Changes to a nanobody against an Aureimonas MarR-type protein

The target is an HTH marR-type domain-containing protein from Aureimonas.

Target sequence: MPHLSKLTPIHIRALVRLDDGHGHMDSVGQEAERLSDAVLVACYELSRMGLVEASSGWRGTVWFRLTARGRTIREVGRT

Starting nanobody sequence: QVQLQESGGGTVQPGGSLKLSCSAAPERTFIINFAGWFRQAPGQEREFVAGIEWSRGRAYYADSVKGRFTISRDNAMNAVYLQMNSVKAEDTAVYYCAALVSRSGVTGGPLYWYWGQGTQVTVSS

Folding the sequences together gives this model.
Amino acid sequence: MPHLSKLTPIHIRALVRLDDGHGHMDSVGQEAERLSDAVLVACYELSRMGLVEASSGWRGTVWFRLTARGRTIREVGRT
Amino acid sequence: QVQLQESGGGTVQPGGSLKLSCSAAPERTFIINFAGWFRQAPGQEREFVAGIEWSRGRAYYADSVKGRFTISRDNAMNAVYLQMNSVKAEDTAVYYCAALVSRSGVTGGPLYWYWGQGTQVTVSS
């Protein structure tokens, strides 16, 4: 089980970037092309950790959004 | 089921070079959306090294390897390569090939992670 103590500031920035202030289930997430290199790298790492999930878009693009666990960790970090 | 096979690991002196290769079995039912490399040193978390988005060919690098490592791909061979130059002791790790794969190619569908078994890179003086 990945530990919250292993998250870096860039991981936290990525979680915030994907949260976008909305916790709604209908969000399609953010396209990899529109993320900075640093945030994008963090998204790939968070996806391995189960906090971010990836889906395909048109023309085989990659999109990231928070998983349920990722949203829970984001909420804990606010308190 | 996608099978990833790494090769090219070994021992290299600081400042030297090494090239890692990763290929997928020739399965036409799966579409790669991303492929790249992660690494893990003893006592550390597995970390991103480099990756390439398959649709546009955009390469991405961890800050620690920018300017020293280059990722490339061969679409015909379903292969991705990591050229490691100017290697440092801190590059010593097990390197894992990883891919995000669409099982059906359906737009909006989930991508699944597939991992190789890893190949050891050791930088020793």

All structures and binding outcomes here are computed predictions, not measurements.

1. Does the G109N/W113K candidate hold the target more tightly than the starting design? Seemingly not; its predicted grip loosens. In the binder's CDR3 loop, G109 hydrogen-bonds through its backbone to target S56, while W113 rests against target Y44 and hydrogen-bonds to S47. The candidate has no reliable pose, and neither change can be blamed alone. The starting design remains the template, the best design so far, from which each candidate is made.

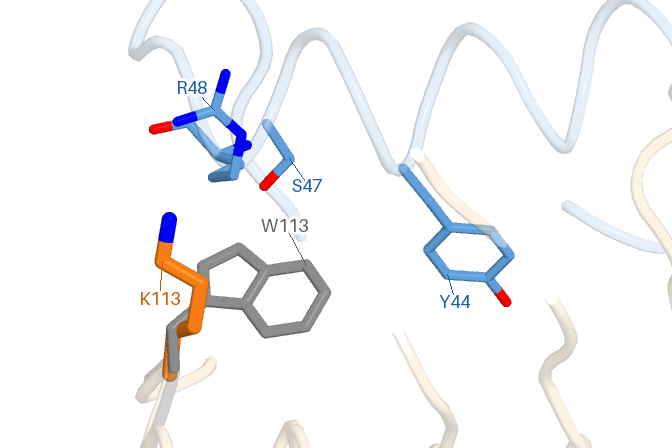
W113K laid onto the template's pose near target Y44, S47 and R48, with the old side chain gray, the new one orange and target residues blue. Here and below, any dashes link polar atoms that lie close in one sampled model; the text goes by what most predictions agree on, which may be fewer bonds.

2. Is G108R favourable or unfavourable for binding? Neither; it looks neutral in the prediction, and the template stays. Binder G108 in CDR3 shares a backbone hydrogen bond with target S56. Arginine gives up that bond and only grazes target V28, S56 and G57, while binder T107 leaves target G57 and W58. These contacts appear individually minor.

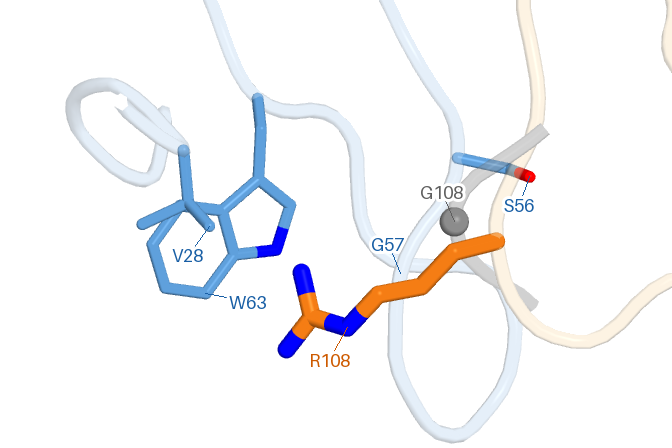
G108R beside target V28, S56, G57 and W63.

3. Does the F34V candidate retain, exceed or fall short of the template's binding? It is predicted to fall far short. Binder F34 in CDR1 lies against Y44 on a target helix. The valine candidate cannot be placed with confidence, but a short, branched side chain probably fails to cover the tyrosine as a ring does.

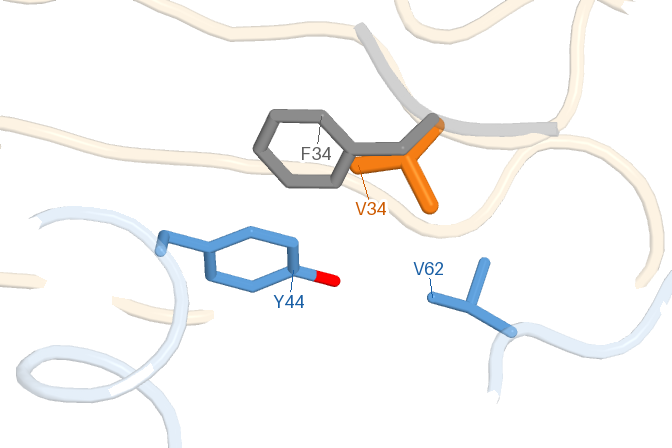
F34V laid onto the template's pose, with target Y44 and V62.

4. With T107V, would the binder hold the target more firmly? No, about as firmly as before in the model, so the change is not kept. Binder T107 in CDR3 touches target G57 and W58, whereas the similarly sized valine keeps only G57. Neither the hydroxyl nor the W58 contact seems to matter much.

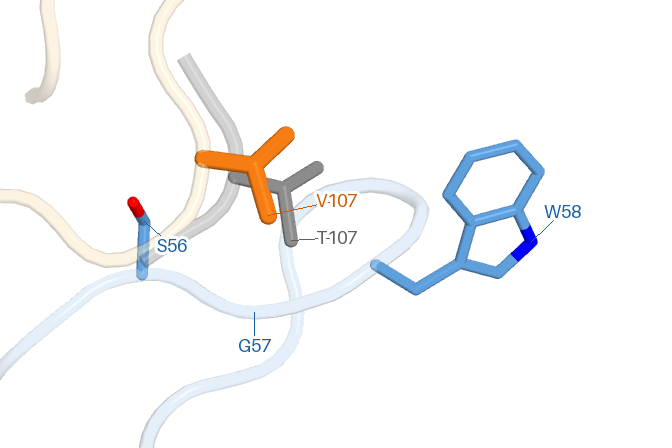
T107V beside target S56, G57 and W58.

5. Is the L100K/P110L candidate a stronger binder than the template? No, it is predicted to be much weaker. In the binder's CDR3, L100 sits against target Y44 and A54, and P110 just brushes target A54 and S55. No dependable pose emerges. Burying a charge in a nonpolar contact could be costly, as could losing proline's rigidity, and this pair cannot separate the two.

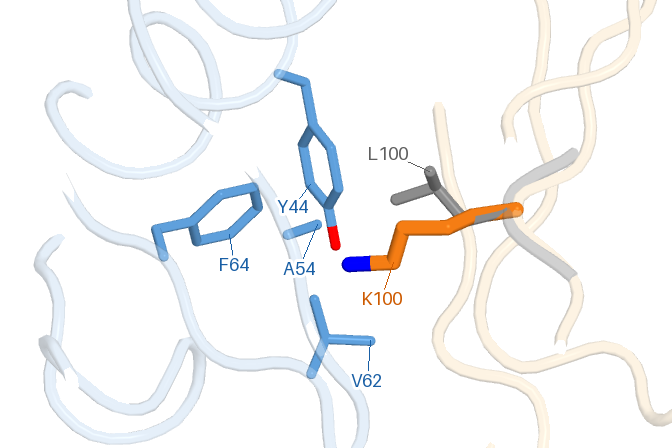
L100K laid onto the template's pose, with target Y44, A54, V62 and F64.

6. Does the L111Q candidate hold on to the target more tightly? Seemingly not; its modelled grip loosens. Binder L111 in CDR3 makes a backbone hydrogen bond with target A54 and nestles among the strand residues A54, S55, S56 and V62. The new contacts are uncertain, but glutamine's polar amide is probably a poor match for a site that suits leucine.

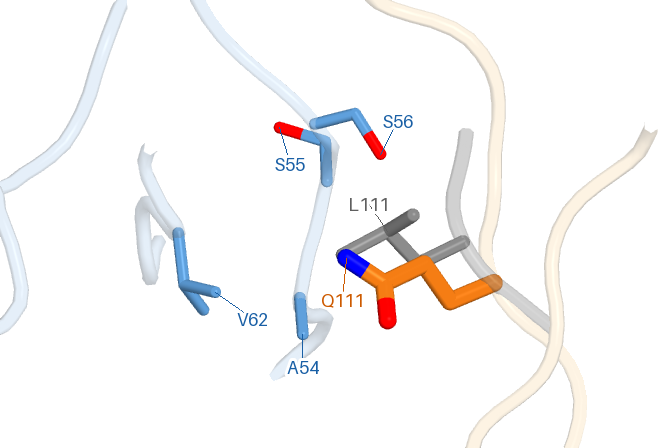
L111Q among target A54, S55, S56 and V62.

7. Is L100F/W113L favourable or unfavourable for binding? Unfavourable, by prediction. Both binder residues lean on target Y44 in the template, with L100 also reaching target A54 and W113 reaching S47. One side chain grows as the other shrinks, and without a trustworthy pose this candidate alone cannot show which does the harm.

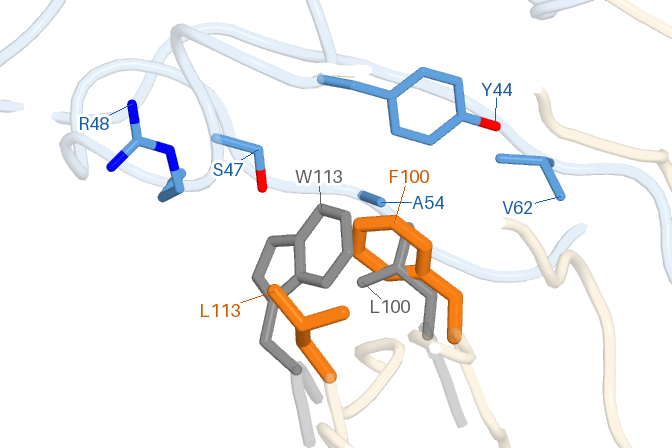
L100F/W113L with target Y44, S47, R48, A54 and V62.

8. Does the F34W candidate retain, exceed or fall short of the template's binding? It retains it in the prediction, and the template is unchanged. Tryptophan preserves the packing on target Y44 and adds a hydrogen bond to it. Elsewhere, binder T107 loses target W58, and binder R46 comes near the like-charged target R48. Taken with F34V, this suggests that the position mainly needs a broad aromatic face.

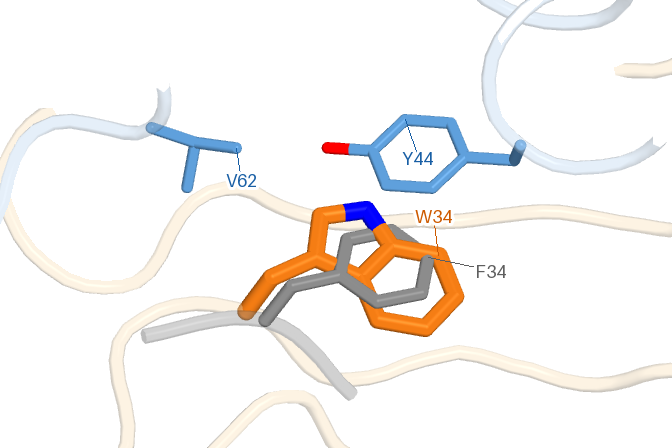
F34W beside target Y44 and V62.

9. With S55G/G108A, would the binder hold the target more firmly? No, less firmly, as computed. Binder S55 in CDR2 skims target R59, G60 and T61, and binder G108 bonds to the backbone of target S56. The candidate's placement is uncertain. Adding a glycine to one loop and removing one from another may alter the shape of either.

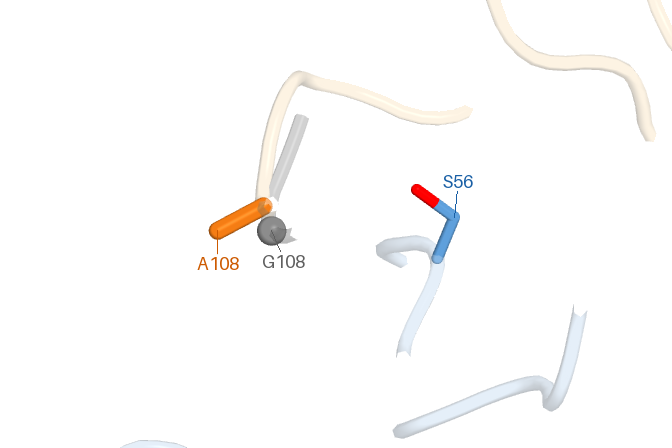
G108A laid onto the template's pose, with target S56.

10. Is the G108H candidate a stronger binder than the template? No, it is predicted to be equivalent and is not adopted. Histidine keeps the backbone hydrogen bond to target S56, although binder T107 loses target G57 and W58. As with arginine, a large side chain seems to be tolerated here without helping.

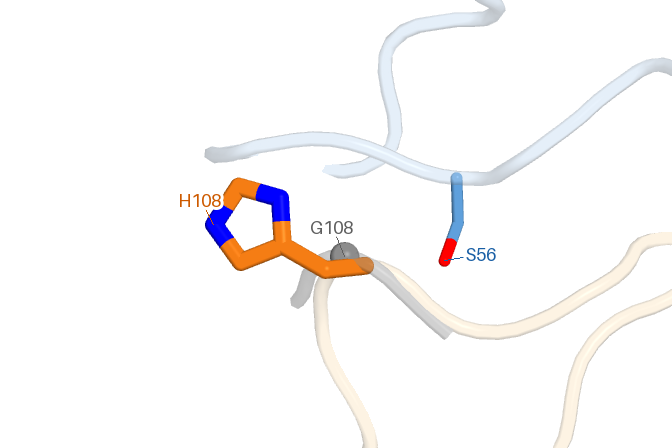
G108H beside target S56.

11. Does the N33W candidate hold on to the target more tightly? Seemingly not; its predicted grip stays similar, and the template stands. Binder N33 in CDR1 lightly touches target S56, G60 and V62, while tryptophan settles against S56 and G60. Losses may offset that gain: binder E45 leaves target K6, binder F48 loses its backbone hydrogen bond to target E45, and binder L100 comes off target Y44.

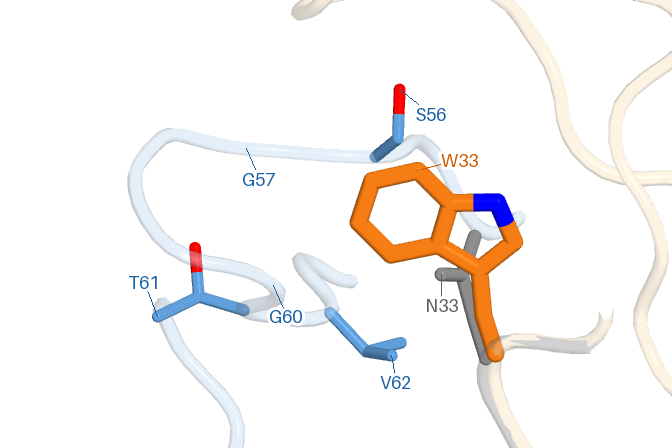
N33W near target S56, G60 and V62.

12. Is L111Y favourable or unfavourable for binding? Strongly unfavourable in the model. Binder L111 fits against target A54, S55, S56 and V62, and tyrosine yields no reliable pose. Its ring may be too bulky and its hydroxyl too polar. Together with L111Q, this points to a site that prefers a nonpolar side chain of leucine's size.

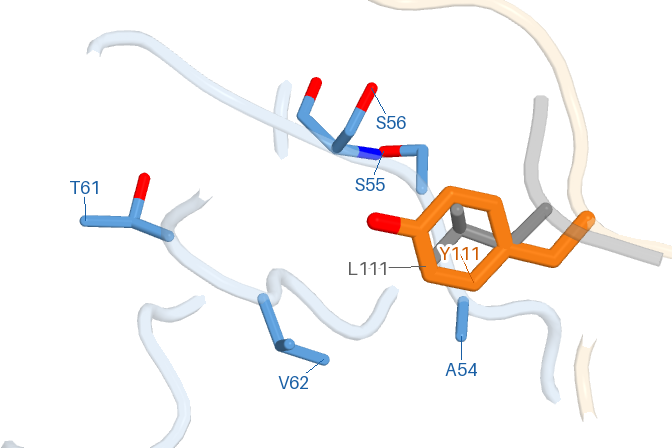
L111Y among target A54, S55, S56, T61 and V62.

13. Does the S102H candidate retain, exceed or fall short of the template's binding? Its computed binding falls far short. Binder S102 in CDR3 makes only glancing contact with target S56, and the histidine's contacts are unresolved. So light a contact does not explain the loss, though there may be no room for a ring.

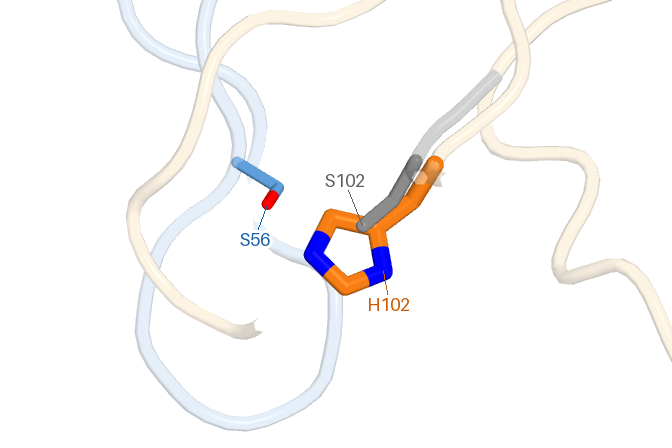
S102H beside target S56.

14. With R58L/G108L, would the binder hold the target more firmly? No, less firmly, the prediction says. Binder R58 in CDR2 forms a salt bridge with target D37 and a hydrogen bond to the backbone of E33, while binder G108 pairs with target S56. Leucine cannot supply arginine's polar bonds, and position 108 tolerates other large residues, so R58L is the likelier cause. With two changes and no secure pose, that remains an inference.

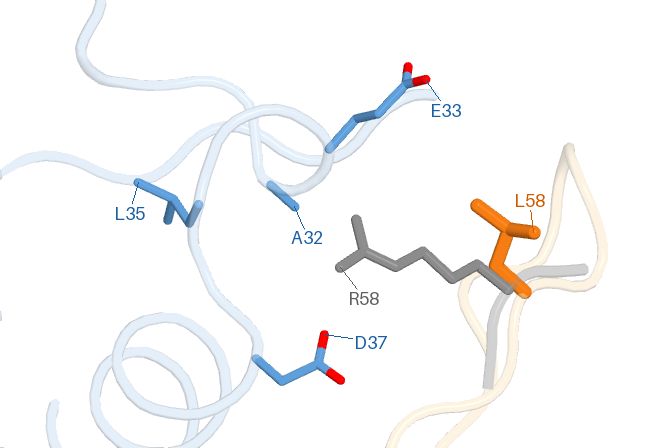
R58L laid onto the template's pose, with target A32, E33, L35 and D37.

15. Is the S55L/Y112N candidate a stronger binder than the template? Yes, it is predicted to be stronger and becomes the template. Where binder S55 only skims the target, leucine packs against target R59, plausibly along the nonpolar stem of that arginine. Binder position 112 in CDR3 has no lasting target contact before or after, and binder E45 loses its packing on target K6. The leucine offers the visible explanation, but Y112N could contribute through loop shape.

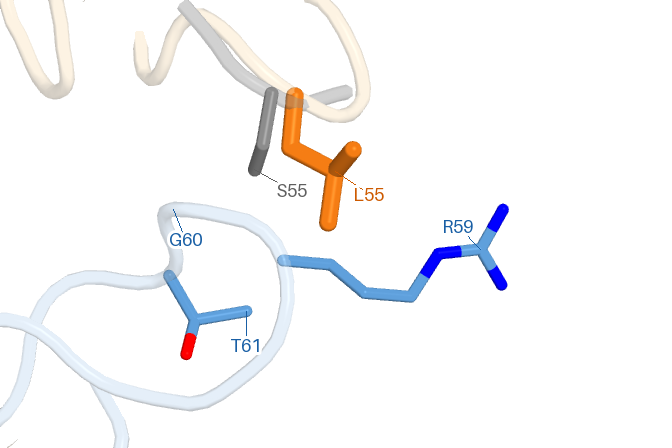
S55L beside target R59, G60 and T61.

16. Does the F30S candidate hold the target more tightly than the new template? Seemingly not; its predicted grip loosens, so F30 stays. Neither residue at this CDR1 position consistently touches the target. Binder Y60 loses its packing on target Y44, while binder R56 gains a salt bridge with target E33. The effect looks indirect, perhaps because the phenylalanine supports the binder's own loops.

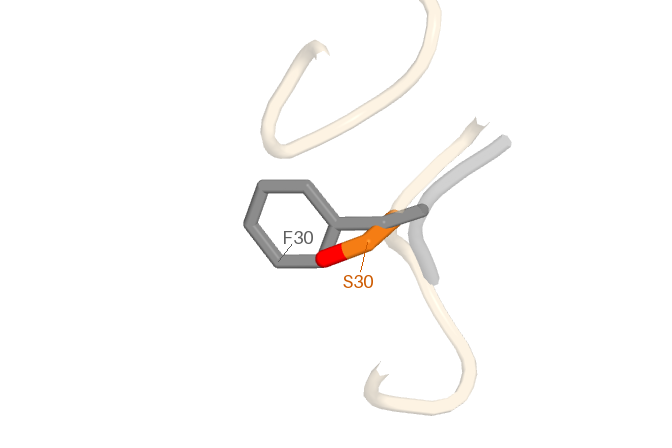
F30S, with no target residue close enough to be drawn.

17. Is W113F favourable or unfavourable for binding? Favourable in the prediction, and it joins S55L/Y112N in the template. Phenylalanine stays against target Y44 but gives up tryptophan's packing and hydrogen bond with target S47. Binder N33 gains a hydrogen bond to the backbone of target T61, and binder Y60 gains packing on target D37. A smaller ring may let the rest of the interface seat better.

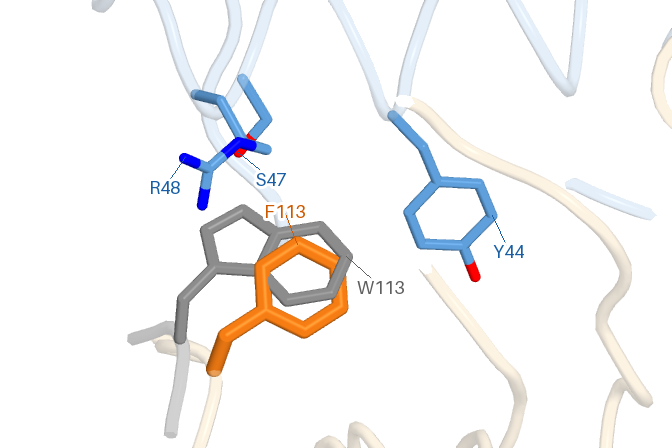
W113F near target Y44, S47 and R48.

18. Does the G109S/F113Q candidate retain, exceed or fall short of the template's binding? It is predicted to fall far short and is dropped. Serine keeps glycine's backbone bonds to target S56, but glutamine leaves target Y44 and scarcely reaches R48. Binder E53 loses its hydrogen bond to target Y44 and its packing on V62, and approaches the like-charged target E31 and E33. These shifts may outweigh a new salt bridge from binder R58 to target E33, and either change could cause them.

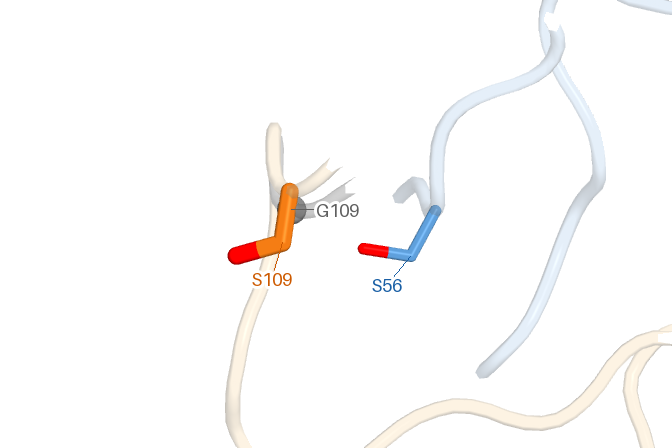
G109S beside target S56.

19. With F113L, would the binder hold the target more firmly? Yes, more firmly in the model, and the change is kept. Leucine leaves target Y44 and only brushes R48, while binder L100 gains packing on target V62. Hydrogen bonds from binder N33 to target T61 and from binder Y60 to target Y44 disappear. The contacts do not readily explain the gain, though a compact nonpolar residue may ease crowding. This also casts suspicion on L100F in candidate 7, although the template there differs.

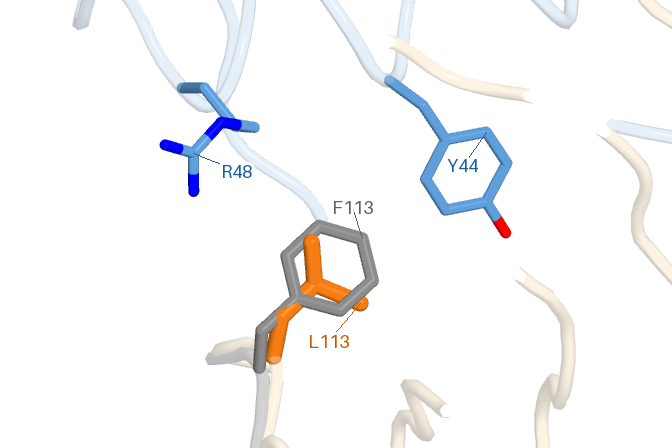
F113L near target Y44 and R48.

The best design is candidate 19, which carries S55L/Y112N/W113L relative to the start and is predicted to bind far better, with a confidently modelled interface.

Final sequence: QVQLQESGGGTVQPGGSLKLSCSAAPERTFIINFAGWFRQAPGQEREFVAGIEWLRGRAYYADSVKGRFTISRDNAMNAVYLQMNSVKAEDTAVYYCAALVSRSGVTGGPLNLYWGQGTQVTVSS

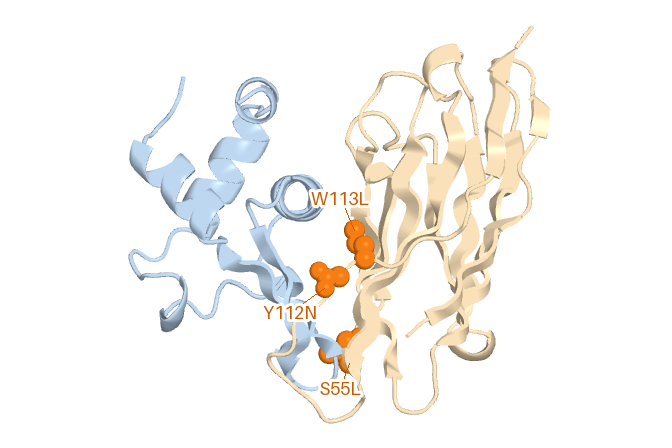
The whole final complex, with the target pale blue, the binder pale orange and the side chains that differ from the start as orange spheres.

The predictions favour a binder that surrounds target Y44 with mostly aromatic and nonpolar side chains. Binder F34, Y60 and L100 pack against it, and binder E53 hydrogen-bonds to it. Position 34 accepts phenylalanine or tryptophan. The framework extends this surface, with binder F48 on target V41, Y44 and E45, and binder F38 and W115 on target R48.

Along the target strand from A54 to S56, the predictions favour backbone pairing through binder positions 108, 109 and 111, with leucine at 111 and a small residue nearby at 102. The target's acidic patch is met by positive charge, with binder R56 bridging to target E31 and binder R58 to target D37. Leucine at binder position 55, against target R59, is favoured in combination with N112. At position 113, leucine is preferred to phenylalanine, and phenylalanine to tryptophan, even though direct contact shrinks at each step.

The changes to avoid in the binder are valine at 34, glutamine or tyrosine at 111, histidine at 102 and serine at 30. Lysine or phenylalanine at 100, loss of R58, replacement of G109 and lysine or glutamine at 113 are also suspect, as are P110L, S55G, G108A and G108L, though all appear only in pairs. Extra bulk at 33 or 108 brings no predicted gain.